# Changes to an antibody Fv against a cold shock protein

The target was a cold shock family protein from Pseudomonadota.

Target sequence: MTLGQSASHDYESPLRAAERQGRMAMPNGTVKWFNTTKGYGFIAPEGGGKDVFVHISAVEQAGLTGLSDDQKVTFDLIEGRDGRQMAGNLKPE

Starting Fv, numbered sequentially along each chain: VH: QVQLQQSGAELMKPGASVKISCKATGYTFTSDSIEWVKQRPGHGLEWIGEIVPYFGITNYNEKFKGKATFTADTSSNTAYMQLSSLTSEDSAVYYCARGDSSSRNHMDYWGQGTSVTVSS VL: DIKMTQSPSSMYASLGERVTITCKASQDISNELSWFQQKPGKSPKTLIYRASNLFDGVPSRFSGSGSGQDYSLTISSLEYEDMGIYYCLQDEKIPDTFGSGTKLEIK

A model of the two together, with the target as the first chain:
């Protein structure tokens, strides 16, 4: 189920990105922060590296209404439009 | 050093449109936001909205939907806000500020401000 | 919208005095509260983010505290350069909203 931002945004949902691109490995991570009214947040991947963008559509796809600071998750790195990486296939631990 | 350099003052006629630029140096548009703020004497500070340039995400204060439009050019590290159908109520100083996603410091560095004056 | 009630609207204080400015949110904002200082003719400068974190380069006499709906900015010993207008901001829920400001003047 794909949830875009408003029609005026250039966002590509994780579902559409996965259909277009192959999936990456499923790392573990810790939610750095997530804001439900802004519709996005970031996950700190286990073992370090750059924080991973997560859109509310990926959170809703996982059956969740939001994410909490320090929440443990597993996720796919999904390559979006223009090669930009984001979280998909979220699962709470 | 993070710096946000805004375009210069604008003197505009009612009904016109103006586009304000906010050029970032000292970092590259990746995951950070650019926040837009309006300041009029007697009205304090008002949040207009934000853009996350790298991901193309925008969020607008409902009060400014239809008035303000955010865009960004990641190749030039510059964000833009366009104000349309200008009236005297749009006369204000407009600021851009950076939202640092890493520390969740929502407006850590501010531009110098752009004065827009709409003559009657 | 979350209303930010900032108090006082203006105040006079003496050099070296401990100064406290408050913001009350109309609902819980989960410490998503920033404090800014603005001097005449200049852009705002960030002092505190997420209620209690001191931004880089801000003098240690500034501190933030609070939780839930009630937040405070404290200047432990007022210095002349601390004159200006102080604003709080919540960014927990769209639209982000500022307090109406506190003008701080030295007697």
């Amino acid at each position: 189920m794909t949830l875009g931002q408003s029609a005026s945004h250039d966002y590509e949902s994780p579902l559409r990105a996965a259909e277009r691109q192959g999936r990456m490995a499923m790392p573990n991570g810790t939610v750095k922060w997530f804001n439900t009214t802004k519709g996005y947040g970031f996950i700190a991947p286990e073992g370090g590296g750059k924080d991973v963008f997560v859109h509310i559509s990926a959170v809703e796809q996982a059956g969740l209404t939001g994410l909490s600071d320090d929440q443990k998750v597993t996720f796919d790195l999904i390559e979006g439009r223009d090669g930009r990486q984001m979280a998909g296939n979220l699962k709470p631990e | 050093q993070v710096q946000l350099q805004q375009s210069g003052a604008e003197l505009m006629k009612p009904g016109a449109s103006v586009k304000i630029s906010c050029k970032a140096t000292g970092y590259t548009f990746t995951s950070d936001s650019i926040e837009w703020v309006k300041q009029r004497p007697g009205h304090g500070l008002e949040w207009i909205g934000e853009i996350v340039p790298y991901f193309g995400i925008t969020n607008y204060n409902e009060k400014f939907k239809g008035k303000a439009t955010f865009t960004a050019d990641t190749s030039s590290n510059t964000a833009y806000m366009q104000l349309s159908s200008l009236t005297s109520e749009d006369s204000a100083v407009y600021y851009c500020a950076r939202g640092d996603s890493s520390s969740r410091n929502h407006m850590d560095y501010w531009g110098q401000g752009t004065s827009v004056t709409v003559s009657s | 919208d979350i209303k930010m009630t900032q108090s006082p609207s203006s105040m006079y204080a003496s050099l070296g005095e401990r100064v406290t400015i408050t913001c009350k949110a109309s609902q819980d904002i989960s410490n998503e509260l920033s404090w800014f200082q603005q001097k005449p003719g200049k852009s705002p400068k960030t002092l505190i983010y997420r209620a209690s974190n001191l931004f880089d380069g801000v003098p240690s006499r500034f501190s933030g505290s609070g939780s839930g709906q009630d937040y405070s900015l404290t200047i432990s010993s007022l210095e002349y350069e601390d004159m200006g207008i102080y604003y709080c901001l919540q960014d927990e829920k769209i639209p982000d909203t500022f307090g109406s400001g506190t003008k701080l003047e030295i007697k």

All structures and binding outcomes here were predicted by computation, not measured.

## Variant 1: heavy Ser31Thr and Ser33Gly

Threonine went in place of heavy Ser31, which rested against target Phe42, and glycine in place of heavy Ser33, which grazed target Tyr40. The modeled complex suggested looser binding than for the starting design, which remained the current lead.

Thr31 only brushed Phe42 and Gly33 had no stable contact, although heavy His106 now met target Trp33. Reduced packing on Phe42 may have outweighed that gain.

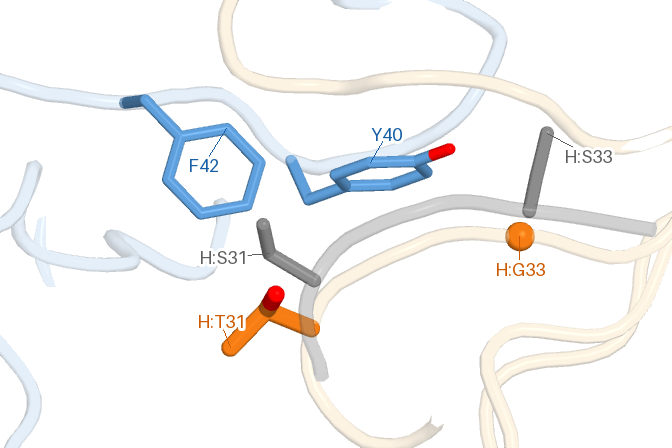
Heavy Ser31Thr and Ser33Gly near target Tyr40 and Phe42, with old side chains gray, new ones orange and target residues blue. Throughout, dashed lines are the polar contacts of just the one model drawn; the discussion ignores those that don't recur across predictions.

## Variant 2: heavy Ser31Ile and Ile57Gln

This variant had isoleucine in place of heavy Ser31, beside target Phe42, and glutamine in place of heavy Ile57, which lay against target Tyr11, Tyr40 and Phe53. The changes were predicted to make the Fv a much looser binder than the current lead.

Ile31 still touched Phe42, but Gln57 traded its packing for hydrogen bonds to target His55 and the Lys38 backbone. These probably could not replace a hydrophobic side chain among aromatic rings.

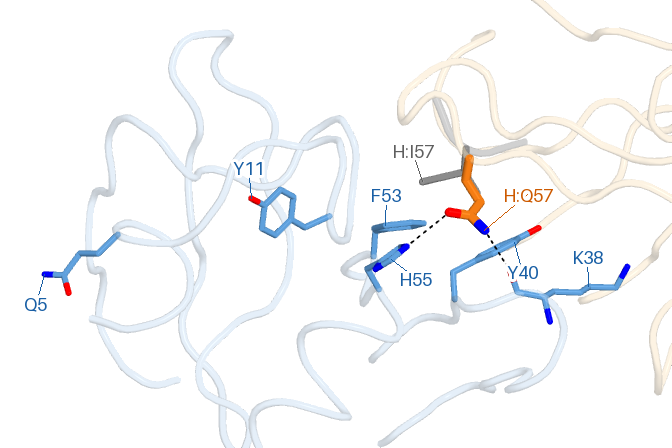
Heavy Ile57Gln with target Tyr11, Lys38, Tyr40, Phe53 and His55.

## Variant 3: heavy Thr58Asn and Ser102Gln

Asparagine stood in place of heavy Thr58, which touched and hydrogen-bonded target His9, and glutamine in place of heavy Ser102, which bonded to target Lys32 through backbone and side chain. Predicted affinity stayed about level, and the current lead was kept.

Of those contacts, only the backbone bond survived, suggesting that the others contributed little.

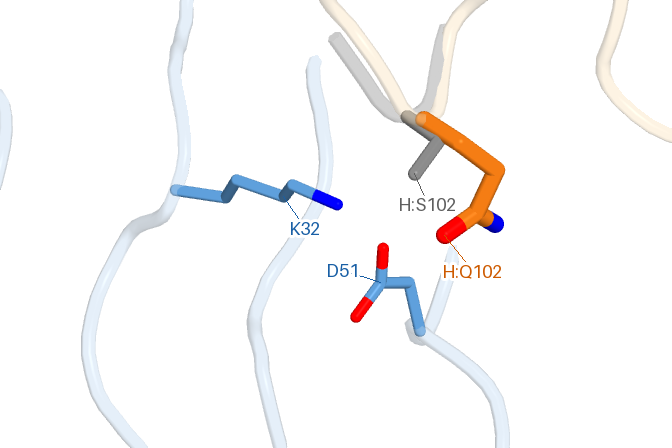
Heavy Ser102Gln with target Lys32 and Asp51.

## Variant 4: heavy Tyr54Asp and Phe55Trp

Aspartate went in place of heavy Tyr54, which met target Arg84 through packing and a backbone hydrogen bond, and tryptophan in place of heavy Phe55, which contacted target Phe53. Modeling suggested essentially unchanged binding, so the current lead stayed.

Asp54 formed a salt bridge with Arg84, and Trp55 reached both Phe53 and target Met86. The cost of stripping water from the charges may have offset these gains.

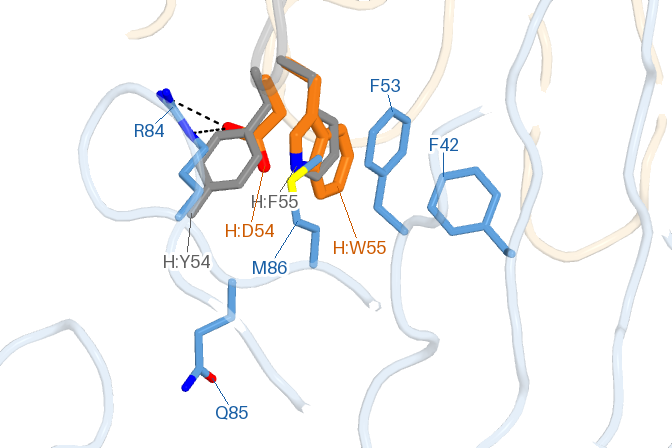
Heavy Tyr54Asp and Phe55Trp with target Phe53, Arg84 and Met86.

## Variant 5: heavy Ser33Gly and Asn59Phe

Glycine in place of heavy Ser33, at the edge of target Tyr40, came with phenylalanine in place of heavy Asn59, which touched target Lys38 and hydrogen-bonded its backbone. The pair was predicted to make binding far looser than the current lead's.

No reliable pose emerged. Phenylalanine cannot supply the amide's hydrogen bond, which offers one possible explanation.

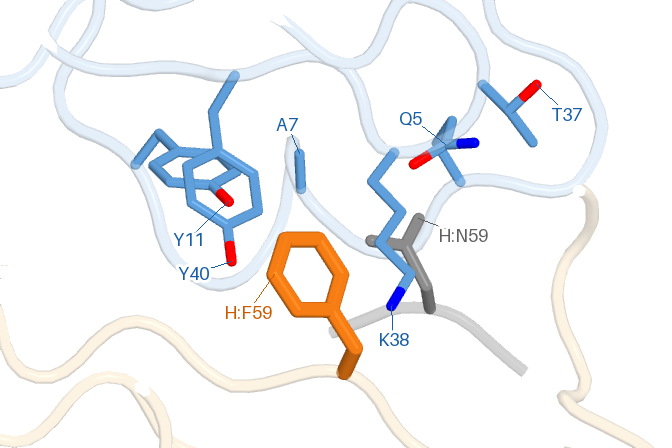
Heavy Asn59Phe with target Thr37, Lys38 and Tyr40.

## Variant 6: heavy Tyr54Phe and Phe55Met

Phenylalanine stood in place of heavy Tyr54, the partner of target Arg84, and methionine in place of heavy Phe55, the partner of target Phe53. Predicted affinity fell relative to the current lead.

Phe54 kept only the backbone bond to Arg84, while Met55 touched Phe53 and Arg84. A flexible chain may have suited Phe53 less than a ring did, though lost packing at heavy 54 could also have mattered.

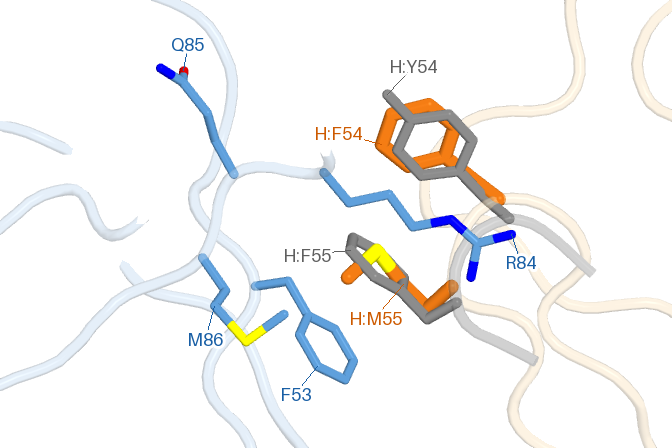
Heavy Tyr54Phe and Phe55Met with target Phe53 and Arg84.

## Variant 7: heavy Ser31Thr and light Ile94Leu

Threonine went in place of heavy Ser31, against target Phe42, and leucine in place of light Ile94, which contacted target Thr37 and Lys38 and made a backbone bond to Thr37. The modeled complex suggested weaker binding than the current lead's.

These contacts persisted, and heavy Glu50 and His106 added others with Lys38, so the contacts did not explain the result.

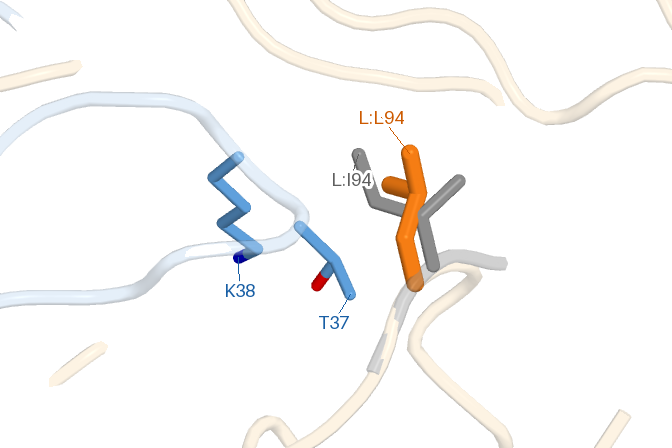
Light Ile94Leu with target Thr37 and Lys38.

## Variant 8: heavy Tyr54Phe, Ile57Asp, Asn59Gln and Arg104Asp

The heavy chain received phenylalanine in place of Tyr54, glutamine in place of Asn59, and aspartates in place of Ile57 and Arg104. On the target, the old residues had touched Arg84, Lys38, the rings around Tyr40, and Trp33, respectively. This Fv was modeled as a far looser binder than the current lead.

It could not be placed with confidence. Putting charged carboxylates against aromatic surfaces was a plausible cause.

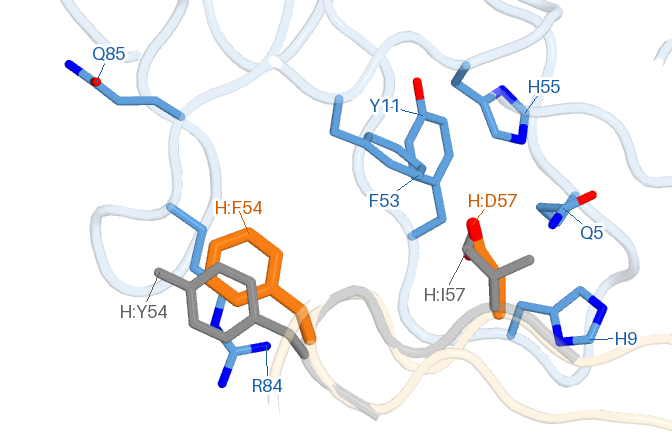
Heavy Ile57Asp and Tyr54Phe, overlaid on the earlier pose, with target Tyr11, Phe53 and Arg84.

## Variant 9: heavy Glu50Pro and light Ile94Arg

Proline stood in place of heavy Glu50, which salt-bridged target Lys38 and hydrogen-bonded target Tyr40, and arginine in place of light Ile94, beside target Thr37 and Lys38. Computed affinity fell far below the current lead's.

The pose was uncertain. Removing a negative charge and adding a positive one probably disfavored Lys38, and proline may have distorted the backbone.

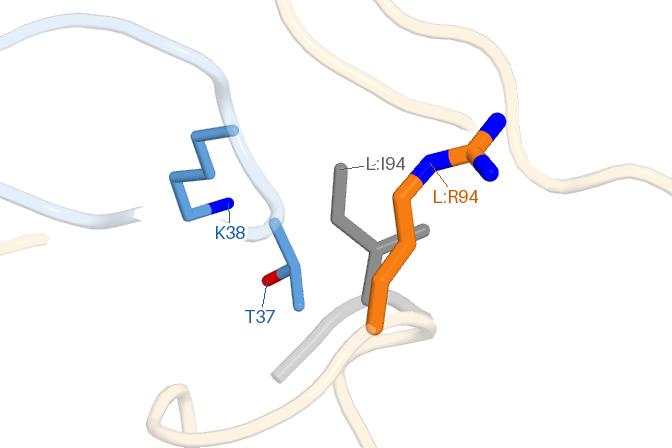
Light Ile94Arg, overlaid on the earlier pose, with target Thr37 and Lys38.

## Variant 10: heavy Tyr54Met, Gly56Val and Asn59Trp, light Asp91Tyr

Methionine went in place of heavy Tyr54 and tryptophan in place of heavy Asn59, the partners of target Arg84 and Lys38. Valine went in place of heavy Gly56, which skimmed target His9 and Asp10, and tyrosine in place of light Asp91, which skimmed target Asn35 and Lys38. Modeling suggested much looser binding than the current lead's.

Without a dependable pose, crowding around Lys38 was only a guess at the cause.

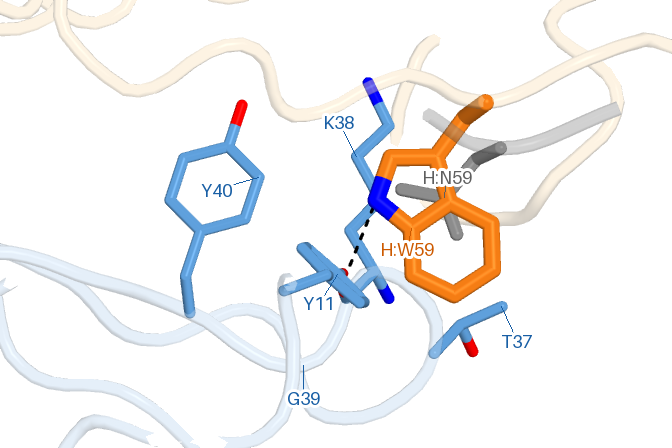
Heavy Asn59Trp with target Thr37, Lys38 and Tyr40.

## Variant 11: heavy Ser101Phe and light Ile94Val

Phenylalanine stood in place of heavy Ser101 in CDR-H3, which touched target Phe42 and made a backbone bond to target Trp33. Valine stood in place of light Ile94, against target Thr37 and Lys38. The changes were predicted to make a tighter binder, which became the current lead.

Phe101 kept the backbone bond and nestled against target Trp33, Tyr40 and Phe42, while Val94 preserved isoleucine's contacts. The pose shifted, and heavy Ser31 left Phe42. Added aromatic packing was the likeliest reason for the gain, though neither change was tried alone.

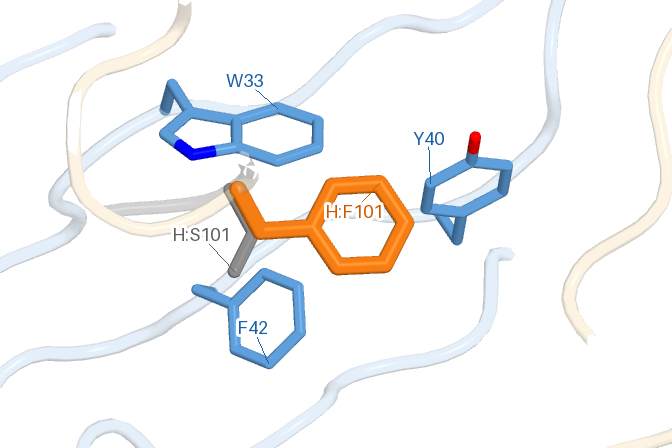
Heavy Ser101Phe with target Trp33, Tyr40 and Phe42.

## Variant 12: heavy Ser31Asp and light Asp96Ser

Aspartate went in place of heavy Ser31, now without a steady partner, and serine in place of light Asp96, which salt-bridged target Lys38. Predicted affinity rose, making this the current lead.

The pose moved again, and Asp31 paired with target Lys50. Ser96 made no lasting contact, but light Asp91 took over the Lys38 bridge, giving up a backbone bond to target Asn35. Heavy Phe55 also reached target Arg84. The Fv probably benefited from gaining one charge pair while replacing another.

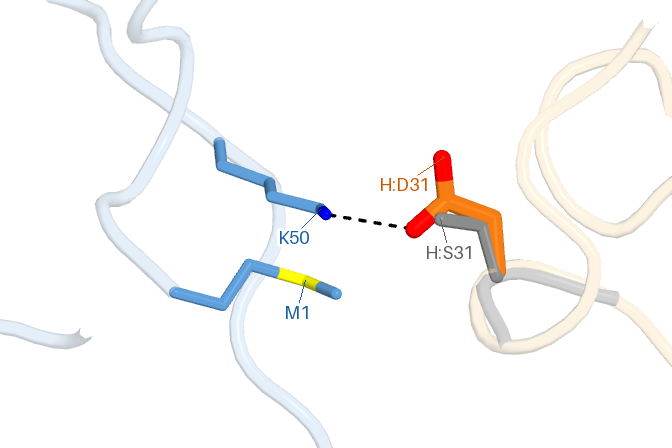
Heavy Ser31Asp with target Met1 and Lys50, the old binder overlaid on the new pose.

## Variant 13: heavy Glu50Val and light Asp91Glu

Valine stood in place of heavy Glu50 and glutamate in place of light Asp91. Both old residues salt-bridged target Lys38, and Glu50 also hydrogen-bonded target Tyr40. Modeling suggested far looser binding than the current lead's.

No trustworthy pose was found. As in variant 9, losing Glu50 was a likely cause, but it was not isolated.

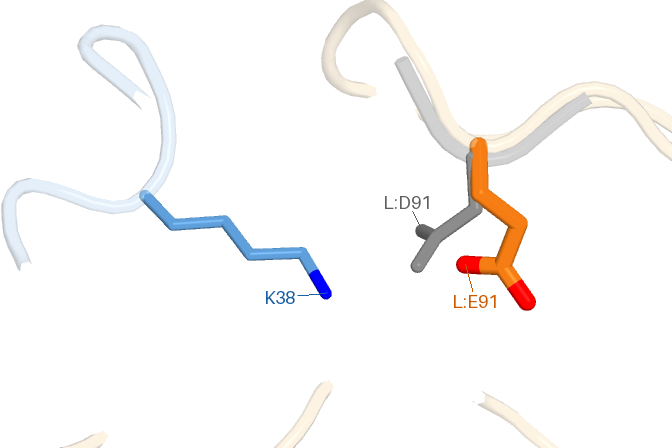
Light Asp91Glu, overlaid on the earlier pose, with target Lys38.

## Variant 14: heavy Tyr54Gly, Phe55Tyr and Arg104His, light Glu92Asp

Glycine went in place of heavy Tyr54, against target Arg84, and tyrosine in place of heavy Phe55, against target Phe53, Arg84 and Met86. Histidine went in place of heavy Arg104, which touched target Trp33 and salt-bridged target Asp69, and aspartate in place of light Glu92, backbone-bonded to target Asn35. This Fv was predicted to bind more tightly and became the current lead.

Tyr55 lay against Phe53 and Arg84 and hydrogen-bonded the latter, which Gly54 hardly reached. His104 retained Trp33, and Asp92 retained Asn35. Heavy Glu50 gained packing with target Tyr40, and light Asp91 regained its Asn35 bond. The new hydroxyl may have helped, but the changes could not be separated.

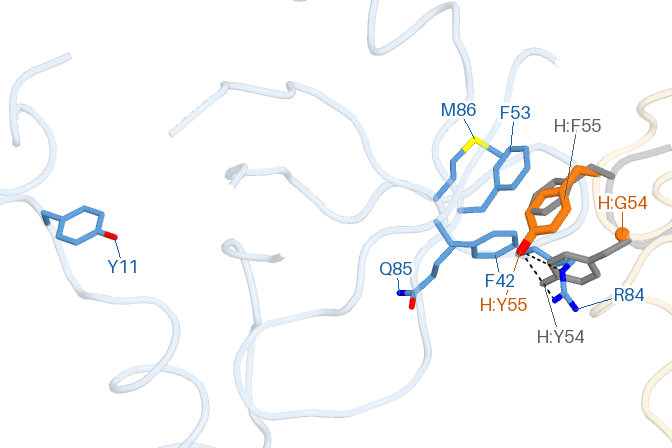
Heavy Phe55Tyr and Tyr54Gly with target Phe53, Arg84 and Met86.

## Variant 15: heavy Tyr55Pro and light Asp92Asn

Proline stood in place of heavy Tyr55, which engaged target Phe53 and Arg84, and asparagine in place of light Asp92, backbone-bonded to target Asn35. Expected affinity fell relative to the current lead.

Asn92 kept its bond, but Pro55 touched only Phe53, and heavy Glu50 lost its packing with target Tyr40. Losing the hold on Arg84 probably contributed.

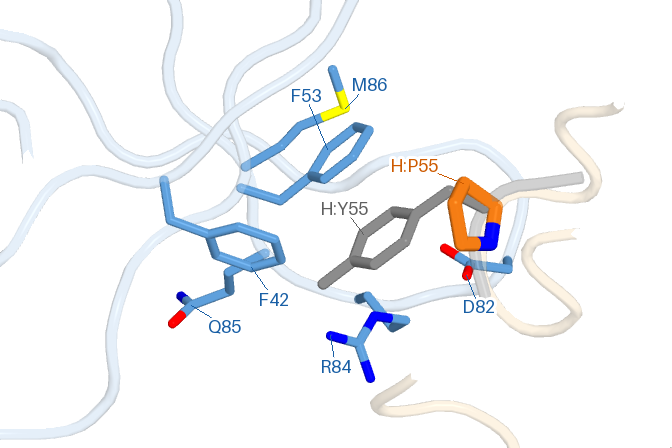
Heavy Tyr55Pro with target Phe53 and Arg84.

## The final design and what the target wants

Variant 14, which also carried the changes of variants 11 and 12, was best overall and was predicted to bind far more tightly than the start.

Final Fv: VH: QVQLQQSGAELMKPGASVKISCKATGYTFTDDSIEWVKQRPGHGLEWIGEIVPGYGITNYNEKFKGKATFTADTSSNTAYMQLSSLTSEDSAVYYCARGDFSSHNHMDYWGQGTSVTVSS VL: DIKMTQSPSSMYASLGERVTITCKASQDISNELSWFQQKPGKSPKTLIYRASNLFDGVPSRFSGSGSGQDYSLTISSLEYEDMGIYYCLQDDKVPSTFGSGTKLEIK

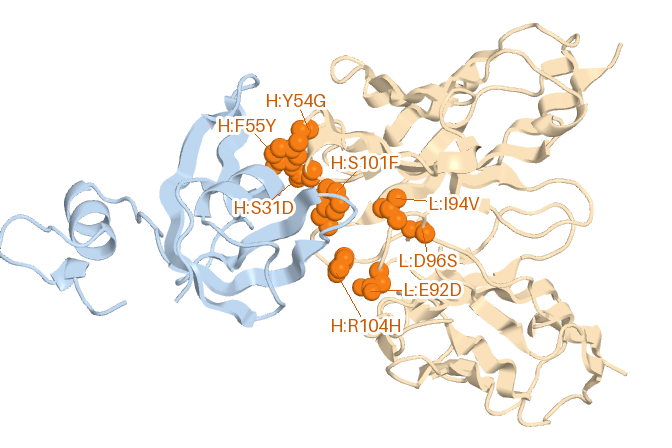
The final complex, with target pale blue, binder pale orange and side chains that differ from the start as orange spheres.

The predictions favored covering the target's aromatic surface of Trp33, Tyr40, Phe42 and Phe53 with rings at heavy 55 and 101 and aliphatic side chains at heavy 52 and 57. Around target Lys38, they favored acids at heavy 50 and light 91, asparagine at heavy 59 and a compact hydrophobic residue at light 94. An acid also suited heavy 31, which finally bridged both target Lys50 and Arg84.

Heavy 54, 58 and 102 appeared more tolerant. Although changes always came in groups, the predictions argued against polar residues at heavy 57, bulky rings at heavy 59, nonaromatic residues at heavy 55 and removal of the acid at heavy 50.